Engineer: The target is the thiamine biosynthesis protein ThiS from Bacillales: MNLIINGKTVTFGDEIETVEHLLQAQNLHERVVIVELNKNILQKEEHSDACLKDGDILEVVSFVGGG

The starting antibody Fv, numbered sequentially along each chain (H: heavy, L: light), is: VH: QVQLVQSGAEVKKPGSSVKVSCKASGGTLYNYFVSWVRQAPGQGLEWMGWIILIKGIINYAQKFQGRVIITADESSNTAYMELNSLKSEDTAVYYCAKEDYYDADDEYDDDEEPKIIWGQGTMVTVSS VL: DIVLTQTPLSLPVSLGDQASISCRSSQSFVDSNGDNLLHWYLQKPGQSPKLLIYKASKRASGVPDRFSGSGSGTDFTLKISRVEAEDLGVYFCSQVYDPARSTFGAGTKLELK

Predicted starting complex, target first:
């Protein structure tokens, strides 16, 4: 699966199915982040149910000191 | 270093619109997280929305969805918040604030203190 | 959405008193790391808010050690060990658990008797 994250193409295996899986794989599950998936800004509780598909476009940003 | 200067106080009638500006000096808003927050007299702070201009990302609080328009202009280094269909309960001081953000794939270290810069506030009074 | 409830809304004090301000949330702010994602601000009359405490217990730069924050999960407390005149104003709690949708408490006014 190829995703575009913050303007860069990143490749993942099929074990990555949700935004939460992506955040865990990127070691970001412990950080306060804002996720935009295909122009949709996700609330934190939506990360576990937001499914990823090949070619999805994400912006993932975090804040100094947790925001 | 960065300072945010907001437009002056406004008196508006119900049903009209207001557009508050927030100009940065000593730095650029293009690369920052800029939020809008209001405070009714004697009340707490209420988040309205935010913009990240370089990424083209805008988010609105559900309460203001459909009434608020947040924009920014790189050439004038100014962010704007427009609130439509004004009601008396929209009487408040309106603040812009800027905050640093990082792309999540950038190196982010430590338990650094949040750095938030606030504008001086803009009083908007809505009365008949 | 997350609701933050501050008590009391008004706290009259004499200078030198100890002050205690509560913030209770509708849901837990403890993330998977155990961090408590709540901040405290002071707003003096005619001024914009200023950060006092971040992540429930950490003092911002320049904040005197008479200010302390504590709590976890849903219950948070700001304490001032000896109130000084410069401490008067309105104190707000703010959640950063969901930074896409910031939330603030209604405020506690610390004022002289």
């Amino acid at each position: 699966m190829n995703l575009i994250i913050n303007g860069k193409t990143v490749t993942f295996g099929d074990e990555i199915e949700t935004v939460e899986h992506l955040l865990q794989a990127q070691n970001l599950h412990e950080r306060v982040v804002i996720v935009e998936l295909n122009k949709n800004i996700l609330q934190k509780e939506e990360h576990s149910d937001a499914c990823l598909k090949d070619g999805d476009i994400l912006e993932v940003v975090s804040f100094v000191g947790g925001g | 270093q960065v300072q945010l200067v907001q437009s002056g106080a406004e008196v508006k009638k119900p049903g009209s619109s207001v557009k508050v500006s927030c100009k940065a000096s000593g730095g650029t808003l293009y690369n920052y997280f800029v939020s809008w927050v209001r405070q009714a007299p004697g009340q707490g702070l209420e988040w309205m929305g935010w913009i990240i201009l370089i990424k083209g990302i805008i988010n609105y609080a559900q309460k203001f969805q459909g009434r608020v328009i947040i924009t920014a202009d790189e050439s004038s280094n100014t962010a704007y918040m427009e609130l439509n269909s004004l009601k008396s309960e929209d009487t408040a001081v309106y603040y812009c604030a800027k905050e640093d953000y990082y792309d999540a794939d950038d190196e982010y270290d430590d338990d650094e203190e949040p750095k938030i810069i606030w504008g001086q506030g803009t009083m908007v009074t809505v009365s008949s | 959405d997350i609701v933050l409830t501050q008590t009391p809304l008004s706290l009259p004090v004499s200078l030198g008193d100890q002050a205690s301000i509560s913030c209770r949330s509708s849901q837990s702010f403890v993330d998977s790391n155990g961090d408590n994602l709540l901040h405290w601000y002071l707003q003096k009359p005619g001024q914009s808010p200023k950060l006092l405490i971040y992540k429930a217990s950490k003092r911002a730069s320049g904040v005197p050690d008479r200010f302390s924050g504590s709590g976890s999960g849903t219950d948070f407390t700001l304490k001032i060990s000896r109130v000084e005149a410069e401490d008067l104003g309105v104190y707000f709690c703010s959640q950063v658990y969901d930074p896409a949708r910031s939330t603030f408490g209604a405020g506690t006014k610390l004022e002289l008797k």

Analyst: The complexes are models, so every binding outcome is a prediction rather than a measurement.

Engineer: What does H:D100S in CDR-H3 do?

Analyst: Predicted binding is unchanged, so the parent sequence stays. Serine keeps the contact with target V64 and adds a backbone hydrogen bond there, while H:E112 loses one to target G65, perhaps an even trade.

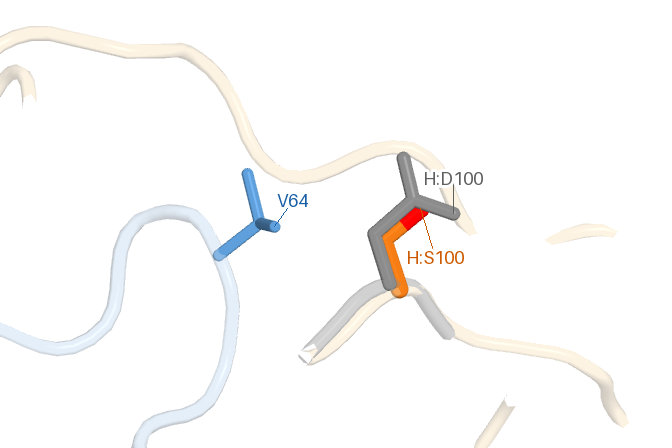
H:D100S beside target V64, with the old side chain gray, the new one orange and the target blue. The close-ups each come from a single predicted structure, whose polar contacts are dashed; the text counts only contacts that most of the models share.

Engineer: And L:A100S in CDR-L3?

Analyst: Predicted affinity holds level, and alanine stays. Both small side chains only graze the target around I41 and L42.

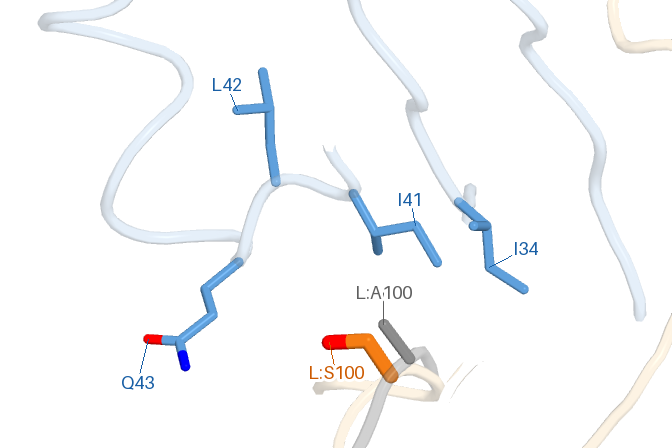
L:A100S with target I34, I41, L42 and Q43.

Engineer: What about H:D105G+L:L37W?

Analyst: The pair makes no difference in the prediction and is dropped. Glycine gives up a salt bridge to target K8, while tryptophan in CDR-L1 keeps target V32 and reaches G65. Gains and losses may cancel.

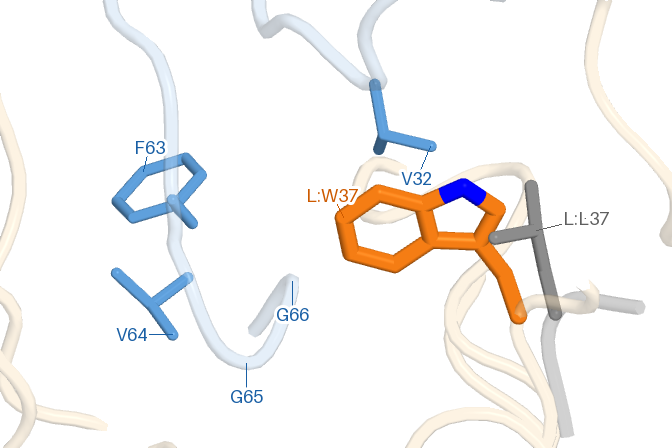
L:L37W with target V32 and F63 through G66.

Engineer: How does L:N33L fare?

Analyst: Predicted binding stays the same, as does the parent sequence. Leucine still rests against target E30 but cannot make asparagine's hydrogen bond to its backbone, so that bond seems dispensable.

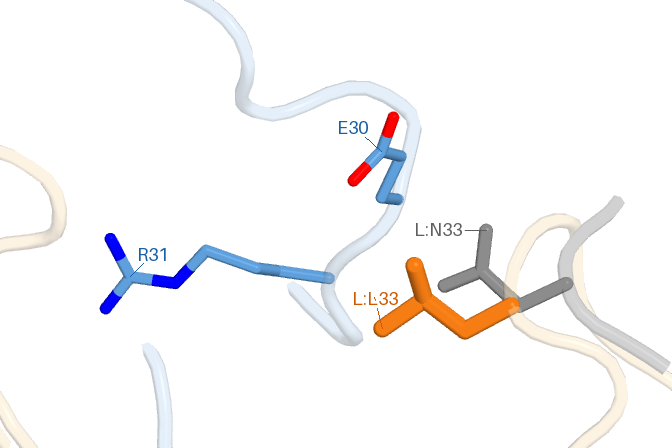
L:N33L near target E30 and R31.

Engineer: What happens with H:E99R in CDR-H3?

Analyst: Predicted affinity rises, and this candidate becomes the parent sequence. Glutamate lay against target F63; arginine instead meets G67 and hydrogen-bonds to its backbone. G67 ends the target chain, so a long, positive donor plausibly suits its carboxylate better than another acid does.

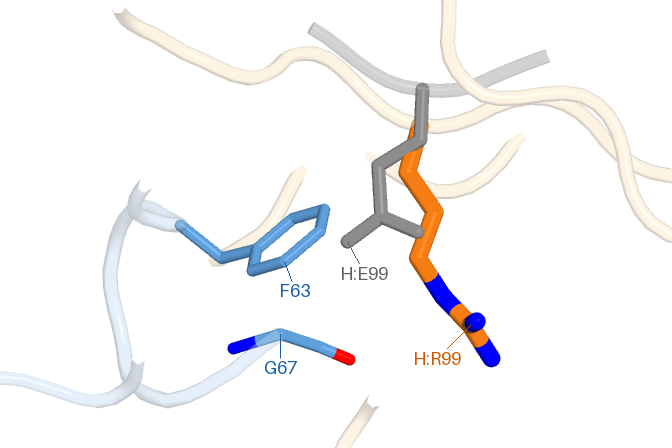
H:E99R with target F63 and G67.

Engineer: And H:I58L in CDR-H2?

Analyst: It comes out level in the prediction and is not kept. Either isomer only brushes target I41, and neighboring H:I57 loses its contact with target E59 at no evident cost.

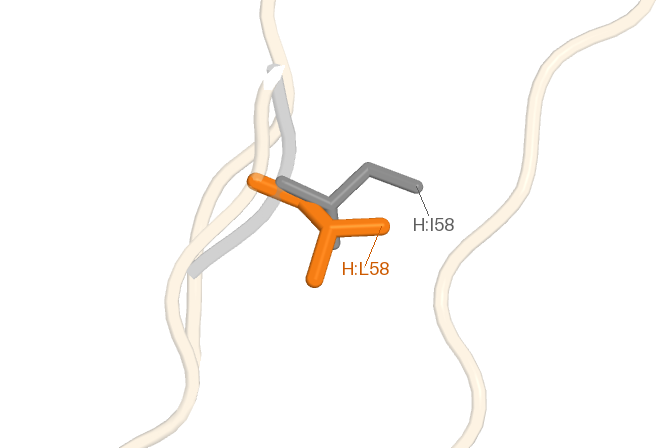
H:I58L, with no target residue near enough to draw.

Engineer: What about that neighbor, with H:I57M?

Analyst: This candidate is expected to be a stronger binder and is carried forward. Methionine touches the same target residues as isoleucine: E36, I41 and E59. Its flexible, unbranched chain may fit them better, and H:Y102 gains packing against target S62 and F63, but the contacts do not settle the cause.

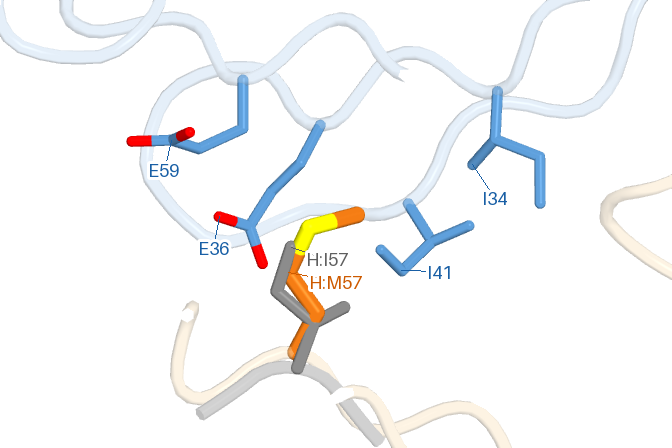
H:I57M among target I34, E36, I41 and E59.

Engineer: Does L:V96L change anything?

Analyst: Predicted binding is unchanged, so valine remains. The longer leucine keeps target G67 and also reaches V32, but extra contact alone is apparently not enough.

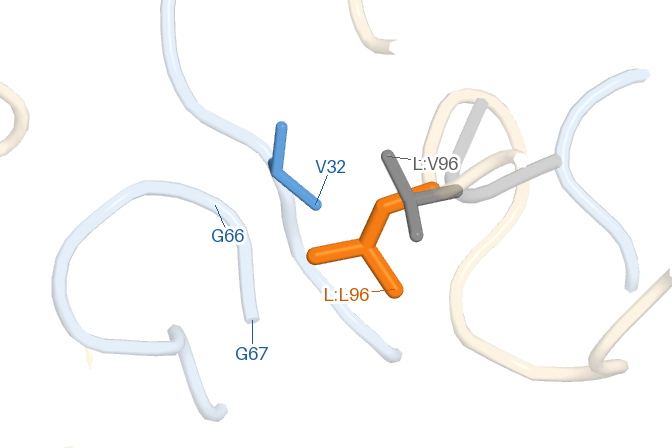
L:V96L with target V32, G66 and G67.

Engineer: What comes of L:S32Y+L:D98E?

Analyst: The pair comes out behind in the prediction and is discarded. Tyrosine loses serine's hydrogen bond to the target H29 backbone and hardly reaches E30. Glutamate forms a salt bridge with target K44 and moves its backbone hydrogen bond from K44 to V33. Meanwhile, H:F33 and H:N59 lose target I34 and I41, respectively. Those losses may outweigh the salt bridge, though neither replacement can be blamed individually.

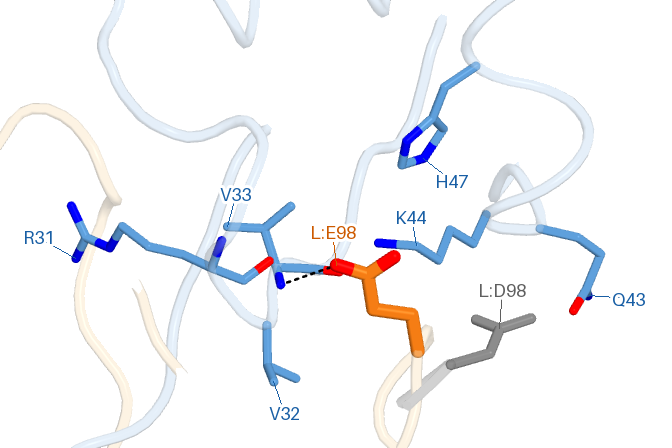
L:D98E with target R31, V32, V33, Q43, K44 and H47.

Engineer: And H:I58K+H:Y101F?

Analyst: Predicted binding is improved, and both enter the parent sequence. Lysine, like isoleucine, only skims target I41. Phenylalanine keeps tyrosine's packing on target V61 and F63, a nonpolar patch that may suit a ring without a hydroxyl. H:Y108 gains contact with target S62, while H:K55 loses V61. The credit cannot be divided between the two replacements.

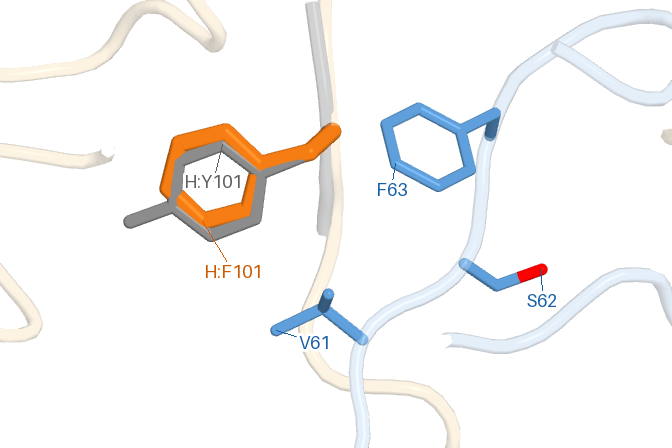
H:Y101F with target V61, S62 and F63.

Engineer: How about L:S102E?

Analyst: Predicted affinity neither rises nor falls, so serine stays. Neither residue holds a steady contact with the target. Elsewhere, H:D106 gains a salt bridge to target K8 and H:Y108 loses some packing.

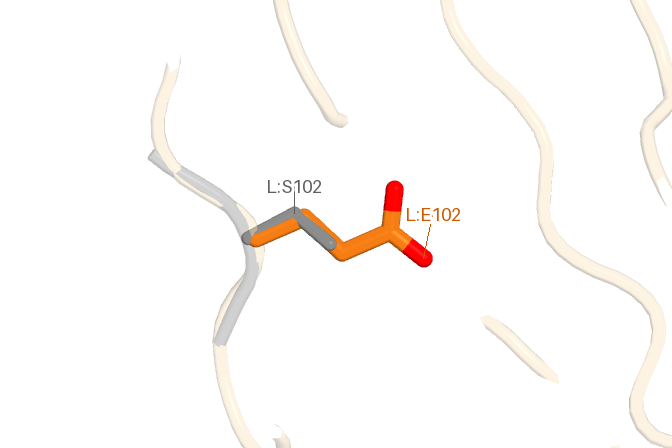
L:S102E, with no target residue within drawing range.

Engineer: What does L:N33D do?

Analyst: Predicted binding is again unchanged, and asparagine stays. Aspartate loses the hydrogen bond to the target E30 backbone and places a like charge nearby. As with leucine, this position seems forgiving.

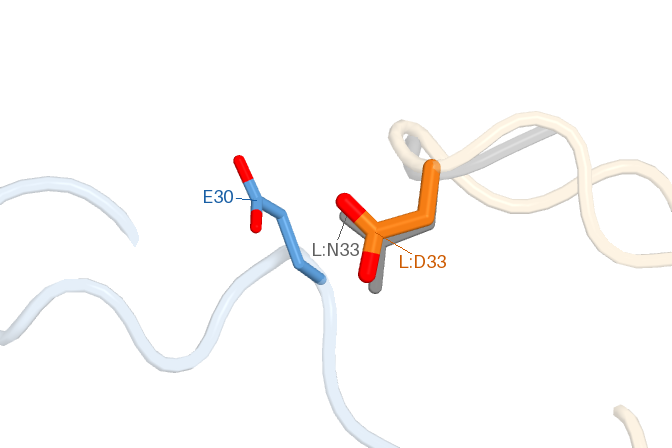
L:N33D beside target E30.

Engineer: What about L:A100L?

Analyst: Predicted affinity falls, so it is set aside. Alanine now sits against target I34, and leucine adds F63. However, H:F33, H:M57 and H:N59 lose target I34, E59 and I41, respectively. The added bulk probably displaces heavy-chain packing.

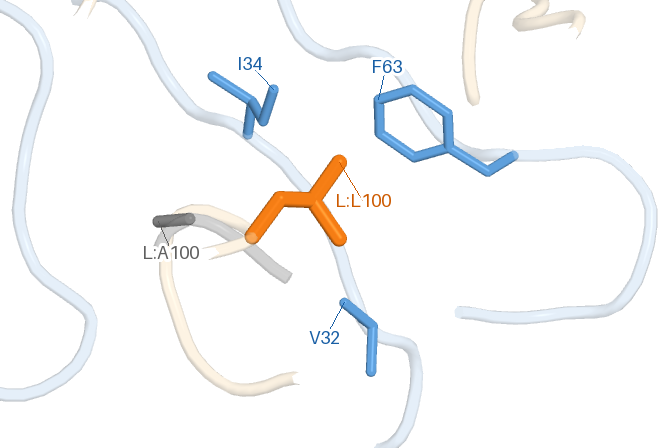
L:A100L with target V32, I34 and F63, the old binder overlaid on the new pose.

Engineer: And L:A100Y?

Analyst: This is expected to be a weaker binder, and alanine remains. Tyrosine spans target I34, I41, L42 and Q43 and hydrogen-bonds to the backbones of V35 and L42. Yet the same three heavy-chain contacts disappear, again suggesting crowding.

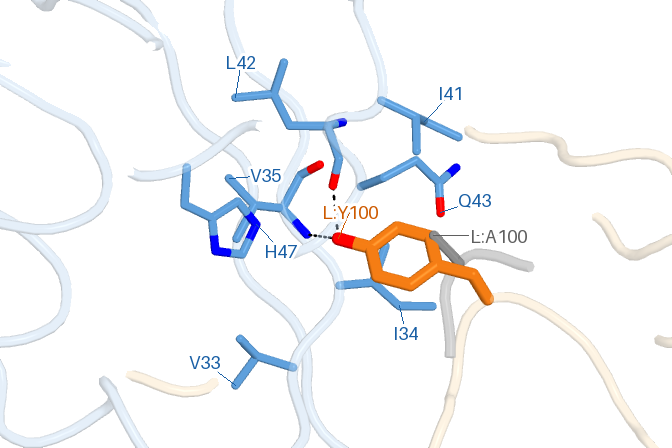
L:A100Y with target V33, I34, V35, I41, L42, Q43 and H47.

Engineer: What happens with H:K58Q+L:A100G?

Analyst: Predicted binding is reduced, so the parent sequence stands. Glutamine, like lysine, scarcely meets target I41. Glycine nearly loses alanine's contact with target I34, and H:F33 loses I34 too. The missing methyl may matter, but so may the lost charge.

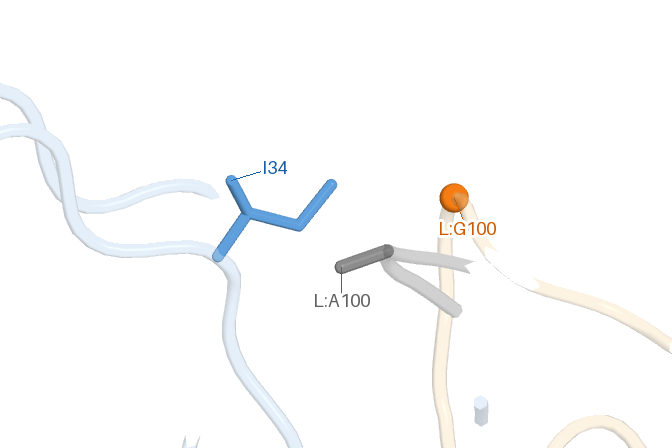
L:A100G near target I34, the old binder overlaid on the new pose.

Engineer: Which design is best overall?

Analyst: It carries H:I57M+H:I58K+H:E99R+H:Y101F. Its predicted binding is far better than the start's, and its interface is modeled with confidence: VH: QVQLVQSGAEVKKPGSSVKVSCKASGGTLYNYFVSWVRQAPGQGLEWMGWIILIKGMKNYAQKFQGRVIITADESSNTAYMELNSLKSEDTAVYYCAKRDFYDADDEYDDDEEPKIIWGQGTMVTVSS VL: DIVLTQTPLSLPVSLGDQASISCRSSQSFVDSNGDNLLHWYLQKPGQSPKLLIYKASKRASGVPDRFSGSGSGTDFTLKISRVEAEDLGVYFCSQVYDPARSTFGAGTKLELK

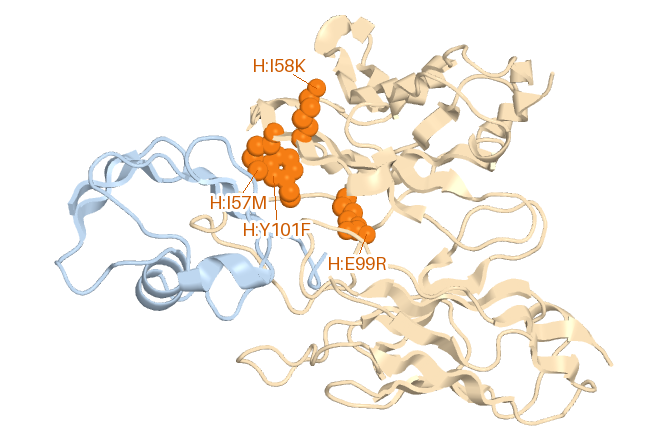
The final complex, with the target pale blue, the binder pale orange and the changed side chains as orange spheres.

Engineer: What does this target want from a binder?

Analyst: The predictions favor nonpolar cover for target I34, I41, V61 and F63, supplied by aromatic H:F33, H:W50 and H:F101, flexible H:M57 and compact L:P99. Around this patch, H:Y102 and H:A104 make backbone hydrogen bonds with target S62 and V60, and H:K55 pairs with target E59. Arginine is favored at H:99, near the target's C-terminus, and H:K58 is supported only together with H:F101.

L:N33 tolerates change, but L:100 fares best when small: alanine is retained, serine is tolerated in the starting design, and glycine remains in doubt. Avoid bulk there, and avoid adding contacts at the expense of existing packing. Every candidate predicted to bind more weakly loses the contact between H:F33 and target I34.